# Shaping a minibinder against an Immunity protein 30 domain

The target is an Immunity protein 30 domain-containing protein from Morganellaceae, and the starting design is an 80-residue helical minibinder. All structures here are models, and every effect on binding is a computed estimate that no experiment has tested.

Target: MNLIEDLEKSSSMDSPESIRIFSNTLQKMAESKDKKYLPIILNYLDDESEYTDMMKEIMGMAESFEAIDYVSTIIGFNEVLQKKALDWLDIIHYRITNSEKHIDIYKNILTNSPNKEEVKEYLYRFLDNNPEKQKAISFILSC

Starting design: NEEEEEELEELEEELEAAVEEAKSLKKEIKNGKDTEEARKEFYEAIEELIDIAYEVEDVAGNPSYAAEYFAIFAELLEDL

Computed backbone of the complex, before any changes:
């Protein structure tokens, strides 16, 4: 058994059975609480996918992990997601910035992140498109 | 400290070996050796790579250290 392989084999979502297997495998990964599955799960976010309900399920499953693990992974996976799932990355950040807990965690992790400058550039663009998030983003970017 | 430095060096060597193993297995699969056994080995190597990256993060005391390797594993999973 290898959950990563099971997820990949069903990722085409070209049949009701593959969709069911993909969803069940996501559930197993989330129920494990093993943070190694977070980057695996997020890797399947895709702006070009027509399977919007599954994209929402991926996001929800990632959010079910511990907040520190989730936010750390979003920060670390920022460059990958910008390239293939920027719209979903924007939604993720909108939801993160609705939570003072996640905002605090984001700031603390970002401070020492090796990709800090790349993430800051993303956050400025996110803010340009979501000016109502000024308070949250300013707090994250404060030193 | 000297003990943490030695542990980190050993883990980084393991990480480099895991990356090379995953690359080698992917290459074999794409060159026509696409068997259930080969795919199982590849995905096990991906799991090991991620596990070691998080161990490096734990020893280094930097919660985002594993992030440097996420792009590598994402690339490895692509087009298999």
């Amino acid at each position: 058994m290898n959950l990563i392989e099971d997820l990949e084999k069903s990722s085409s979502m070209d049949s009701p059975e593959s969709i069911r297997i993909f969803s069940n495998t996501l559930q197993k990964m989330a129920e494990s609480k093993d943070k190694k599955y977070l980057p695996i799960i997020l890797n399947y976010l895709d702006d070009e996918s027509e399977y919007t309900d599954m994209m929402k399920e991926i996001m929800g499953m990632a959010e079910s992990f511990e907040a520190i693990d989730y936010v750390s992974t979003i920060i670390g996976f920022n460059e990958v997601l910008q390239k293939k799932a920027l719209d979903w990355l924007d939604i993720i950040h909108y939801r993160i910035t609705n939570s003072e807990k996640h905002i605090d965690i984001y700031k603390n992790i970002l401070t020492n992140s090796p990709n800090k400058e790349e993430v800051k550039e993303y956050l400025y663009r996110f803010l340009d498109n979501n000016p109502e998030k000024q308070k949250a983003i300013s707090f994250i970017l404060s030193c | 400290n000297e003990e943490e430095e030695e542990e980190l060096e050993e883990l980084e060597e393991e990480l480099e070996a895991a990356v090379e193993e995953a690359k080698s297995l992917k290459k074999e699969i794409k060159n026509g050796k696409d068997t259930e056994e080969a795919r199982k080995e590849f995905y096990e190597a991906i799991e090991e790579l991620i596990d070691i990256a998080y161990e490096v993060e734990d020893v280094a005391g930097n919660p985002s250290y594993a992030a440097e390797y996420f792009a590598i594993f994402a690339e490895l999973l692509e087009d298999l």

The binder meets the target mainly through two helices. On helix 2, Y43 rests against target I4, E5 and E8, while E47 hydrogen-bonds to target N2. Binder I50 lies on target K36 and I40, Y54 lies along target K35 and K36, and D51 and E57 form salt bridges to those lysines. On helix 3, A67, F70, F73 and A74 cover a largely nonpolar target patch that includes P39, I40, G76, F77 and V80. In the connecting loop, binder N62 hydrogen-bonds to the backbone of target N112.

Each design edits the working design, the best so far, and is compared with it. Edits are always to the binder.

## Helix 2 and its neighbors

For this binder, E47D is predicted to help binding. The shorter acid gives up a hydrogen bond to target N2, stays against I4 and forms a salt bridge with K36. Binder I46 also comes to rest on target I4. The new charge pair may explain the gain, and D47 enters the working design.

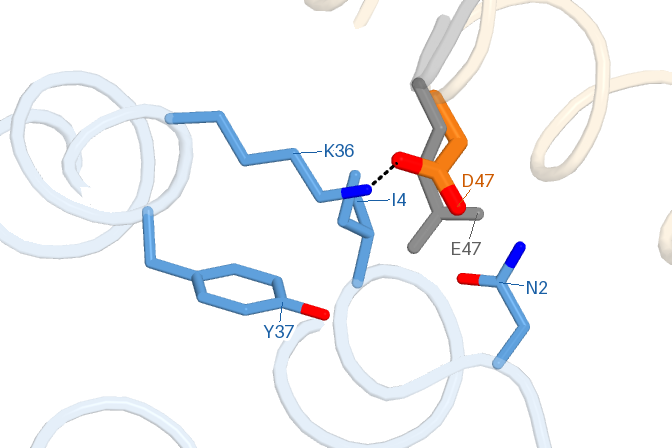
E47D near target N2, I4, K36 and Y37, with the old side chain gray, the new one orange and target residues blue. Throughout, dashed lines are the polar contacts of just the one model drawn; the text follows the consensus of the predictions, so the two can differ.

After I50Q, P63S and F70Y, the predicted affinity is lower. Q50 hydrogen-bonds to the backbone of target K36 but leaves I40. In the loop, S63 adds a hydrogen bond to target S72 but leaves I109, while Y70 loses target T73. The new polar contacts may not repay the lost packing, though no single edit can be blamed. All three are dropped.

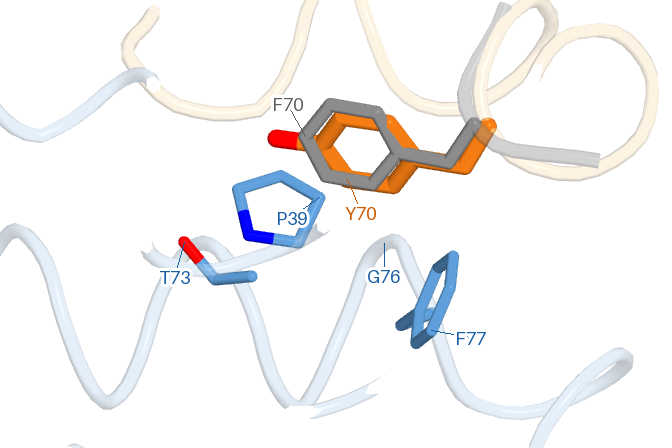
F70Y with target P39, T73, G76 and F77.

Swap in Y43E and A71E, and the binder is expected to be far weaker, with no reliable bound arrangement. Y43 covered target I4, E5 and E8, whereas A71 on helix 3 only grazed target V80. Glutamate at 43 could repel the two target acids, but the edits are not separated, and neither is kept.

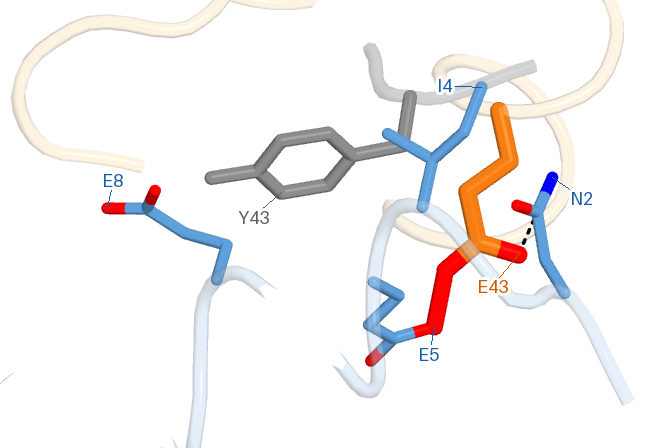
Y43E with target N2, I4, E5 and E8.

The R39K and E57Y mutant looks like a step backward in the prediction. On helix 2, K39 loses the arginine's faint contact with target E5, and Y57 lies against target K35 where glutamate made a salt bridge. Binder E36 also ends up near the like-charged target E5. Poorer charge pairing is a plausible cause, and both edits are discarded.

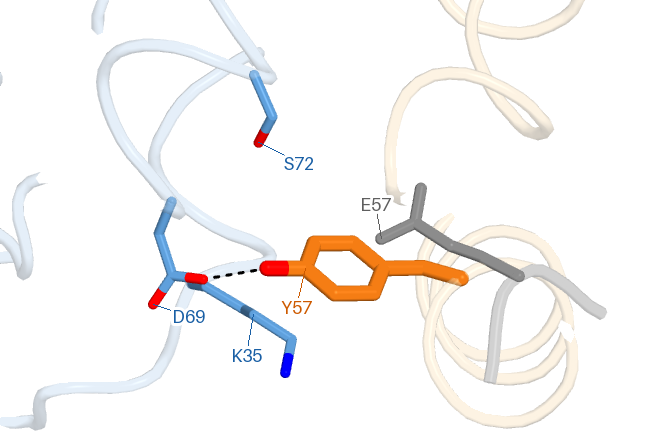
E57Y with target K35, D69 and S72.

In the Y43I, D47T and Y54N variant, predicted recognition of the target is far poorer than in the working design. The edits remove the ring over target I4, an acid paired with K36, and the ring along K35 and K36. The model cannot place this binder with confidence, so we cannot tell which loss matters most. None is retained.

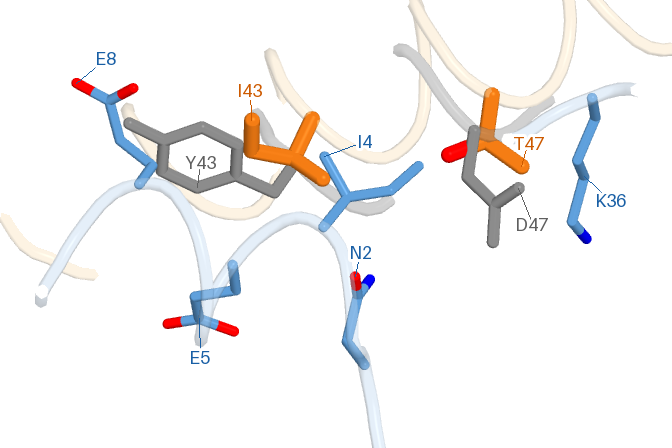
Y43I and D47T with target N2, I4, E5, E8 and K36.

## Positions 43, 47 and 70 and their surroundings

For this binder, Y43F, Y54F and A67F together are predicted to help binding. F43 keeps the tyrosine's contacts, including its backbone hydrogen bond to target N2. F54 stays on the target lysines and adds P39. Where A67 touched only target G76, F67 also reaches S72 and I75. Broader nonpolar coverage may outweigh the loss of hydrogen bonds from binder N62 and S64. All three edits carry forward and share the credit.

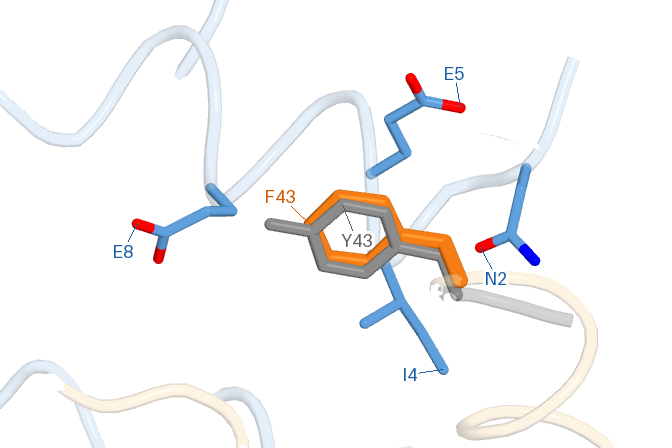
Y43F with target N2, I4, E5 and E8.

After F43H, the modeled affinity is lower. Histidine keeps the same target neighbors and even adds a hydrogen bond to E8, so the contacts alone do not explain the result. Its smaller, more polar ring may shield target I4 less well. F43 stays.

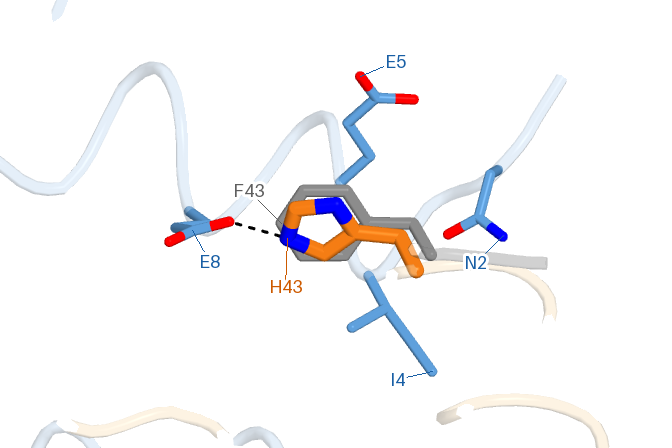
F43H with target N2, I4, E5 and E8.

Swap in F70G, and the binder is predicted to end up weaker. The ring lay across target P39, T73, G76 and F77, whereas glycine only brushes F77 and V80. Binder F67 loses target I75, and A74 loses target F77. The edit probably leaves a hollow in the interface and may also loosen helix 3, since glycine favors helices poorly. F70 stays.

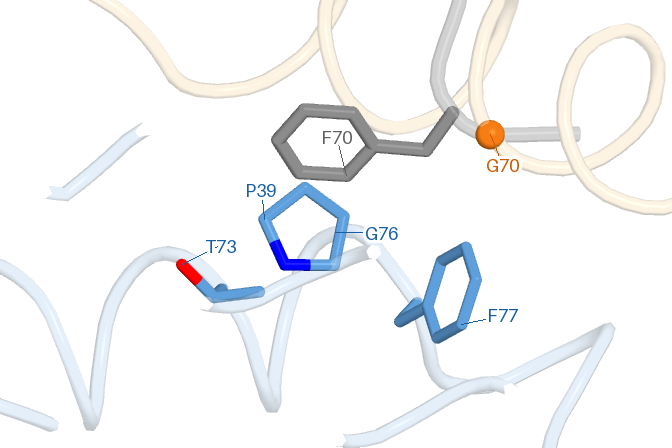
F70G with target P39, T73, G76 and F77.

The D47E mutant looks like a wash in the prediction. Glutamate regains the hydrogen bond to target N2, and this time it also makes the salt bridge with K36. That suggests the charge pair matters more than the acid's length. The working design keeps D47.

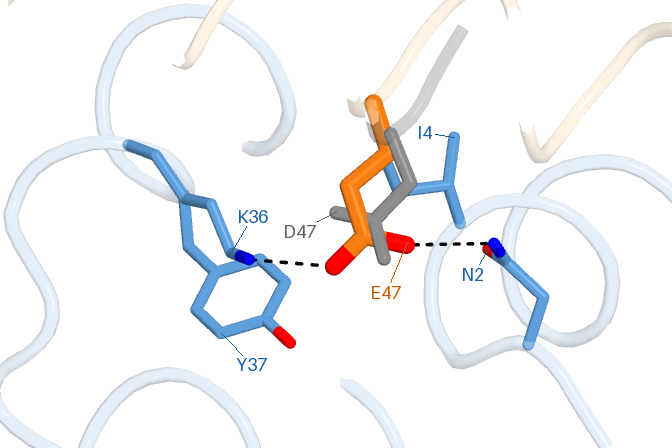
D47E with target N2, I4, K36 and Y37.

In the F43N variant, predicted recognition is far poorer than in the working design, and no dependable complex emerges. A small amide probably cannot replace the broad ring over target I4 and the carbon portions of E5 and E8. The edit is dropped.

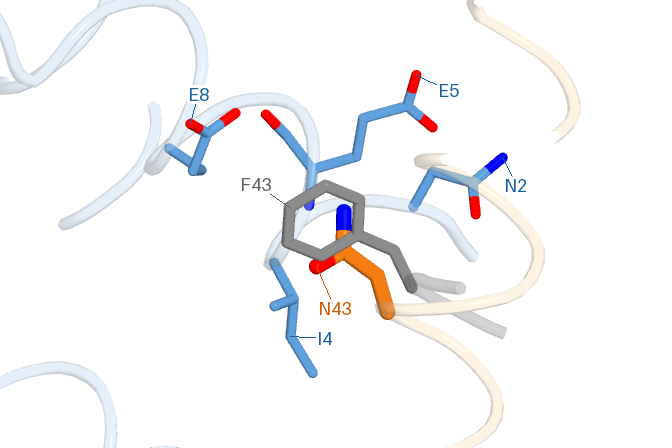
F43N with target N2, I4, E5 and E8.

## The two ends of the interface

For this binder, E44D with S64V is predicted to help binding greatly. On helix 2, D44 turns a marginal contact with target N2 into a hydrogen bond. At the start of helix 3, S64 touched only target P114, while V64 also meets S72, I75 and S113. Binder N62 recovers its hydrogen bond to target N112, although F67 and F70 lose some contact. A firmer hold at either end could explain the gain, and both edits join the working design.

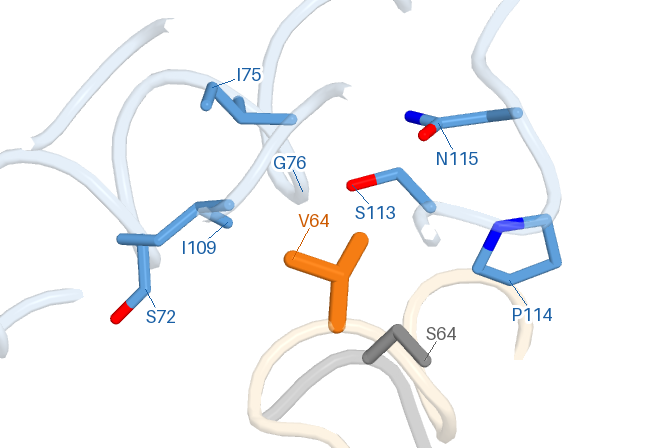
S64V with target S72, I75, G76, I109, S113, P114 and N115.

After S24K, Y65A and F70L, the predicted affinity is much lower. Position 24, on helix 1, has no lasting target contact before or after. A65 loses the tyrosine's light touch on target P114, and L70 meets target P39 and F77 just as F70 did. These contacts do not account for so large a drop, though removing two rings might disturb helix 3. All three edits are set aside.

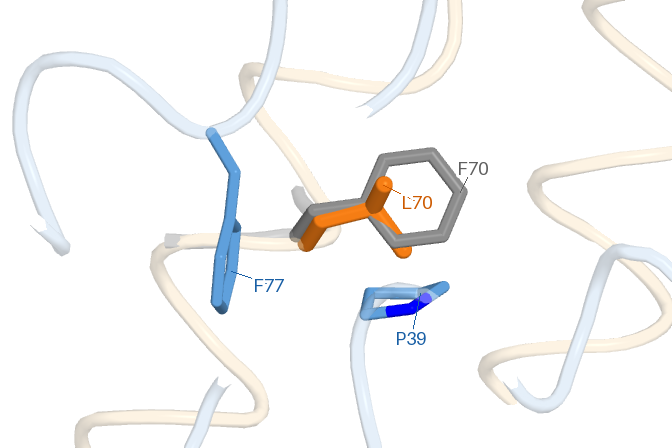
F70L with target P39 and F77.

Swap in F43Q, and the binder is expected to be far weaker, again without a trustworthy placement. Glutamine reaches farther than asparagine but also lacks a flat, nonpolar face to lay over target I4. Length alone seems insufficient, and F43 remains.

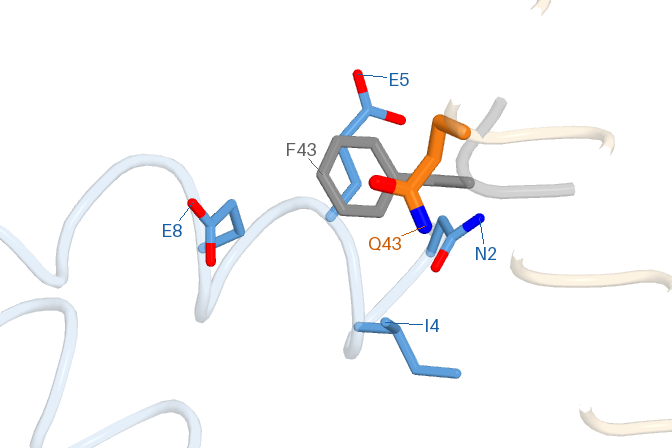
F43Q with target N2, I4, E5 and E8.

The N62D mutant looks like a step backward in the model. Asparagine can donate a hydrogen bond to a backbone carbonyl, which charged aspartate cannot, and D62 barely reaches target N112. Nearby, binder V64 loses target S72 and I75, and F67 loses target P114. This end of the interface appears to loosen, so N62 stays.

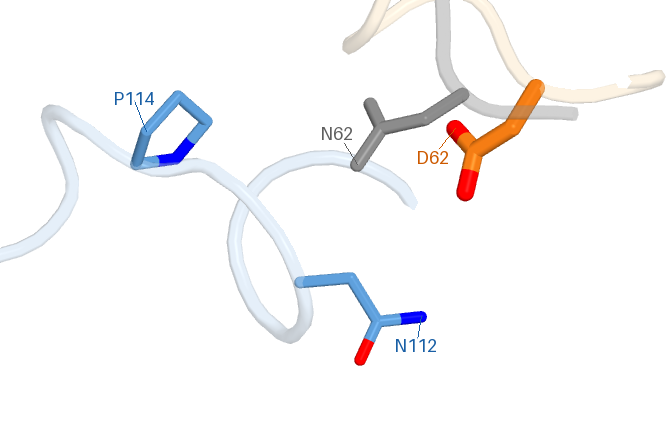
N62D with target N112 and P114.

In the I46D variant, predicted recognition is far poorer than in the working design. Isoleucine on helix 2 rested against target I4, while aspartate makes no consistent target contact. A charge beside that nonpolar side chain is probably costly and could also unsettle the binder's own packing. I46 is kept.

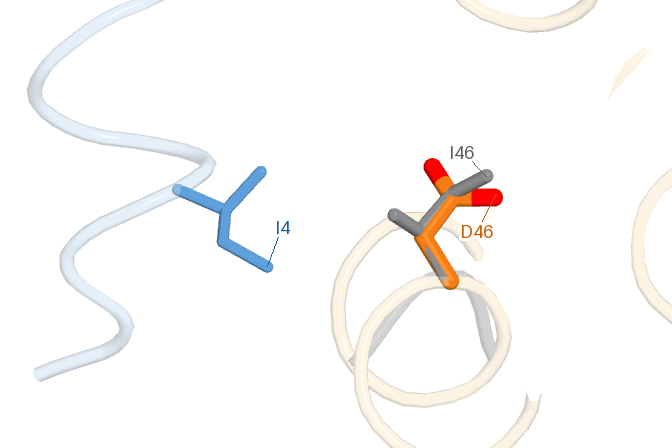
I46D with target I4.

For this binder, V64Y is predicted to help binding. Tyrosine leaves target S72 and I75, keeps S113 and P114, and extends to I109 and N112, with a hydrogen bond to the backbone of I109. Binder F67 picks up target S72. The ring's reach seems to compensate for losing the N62 hydrogen bond and a salt bridge between binder D58 and target K35. Y64 is adopted.

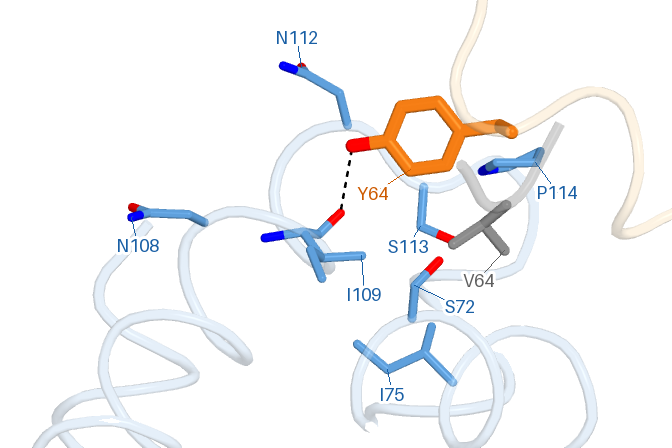
V64Y with target S72, I75, N108, I109, N112, S113 and P114.

## The whole interface

This last design is the best overall. It differs from the start by Y43F, E44D, E47D, Y54F, S64Y and A67F, and it is predicted to bind far better, with a confidently modeled interface.

Final design: NEEEEEELEELEEELEAAVEEAKSLKKEIKNGKDTEEARKEFFDAIDELIDIAFEVEDVAGNPYYAFEYFAIFAELLEDL

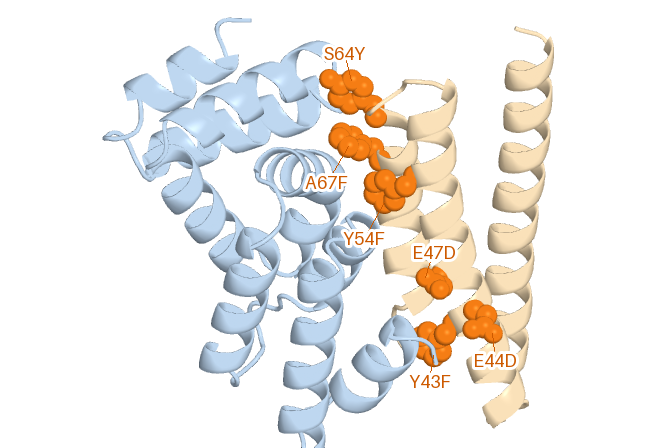
The final complex, with the target pale blue, the binder pale orange and the side chains that differ from the start as orange spheres.

The predictions favor nonpolar cover over target I4, supplied by a large aromatic ring at binder position 43 and isoleucine at 46. They disfavor histidine or amides at 43 and aspartate at 46. Around that patch they favor an acid at 47 paired with target K36, and the best design also has D44 bonded to target N2. Binder I50 and F54 lie along the target's lysines, although their separate contributions are unresolved.

On helix 3, the predictions favor keeping phenylalanine at 70 over target P39 and F77, beside F73 and A74, and they disfavor glycine there. The best design extends this surface with F67 over target I75 and G76, and with tyrosine at 64 against target I109 and P114. In the loop, asparagine at 62 fares better than aspartate. Above all, the models argue against trading nonpolar cover for small polar or charged side chains, even when the trade offers an extra hydrogen bond.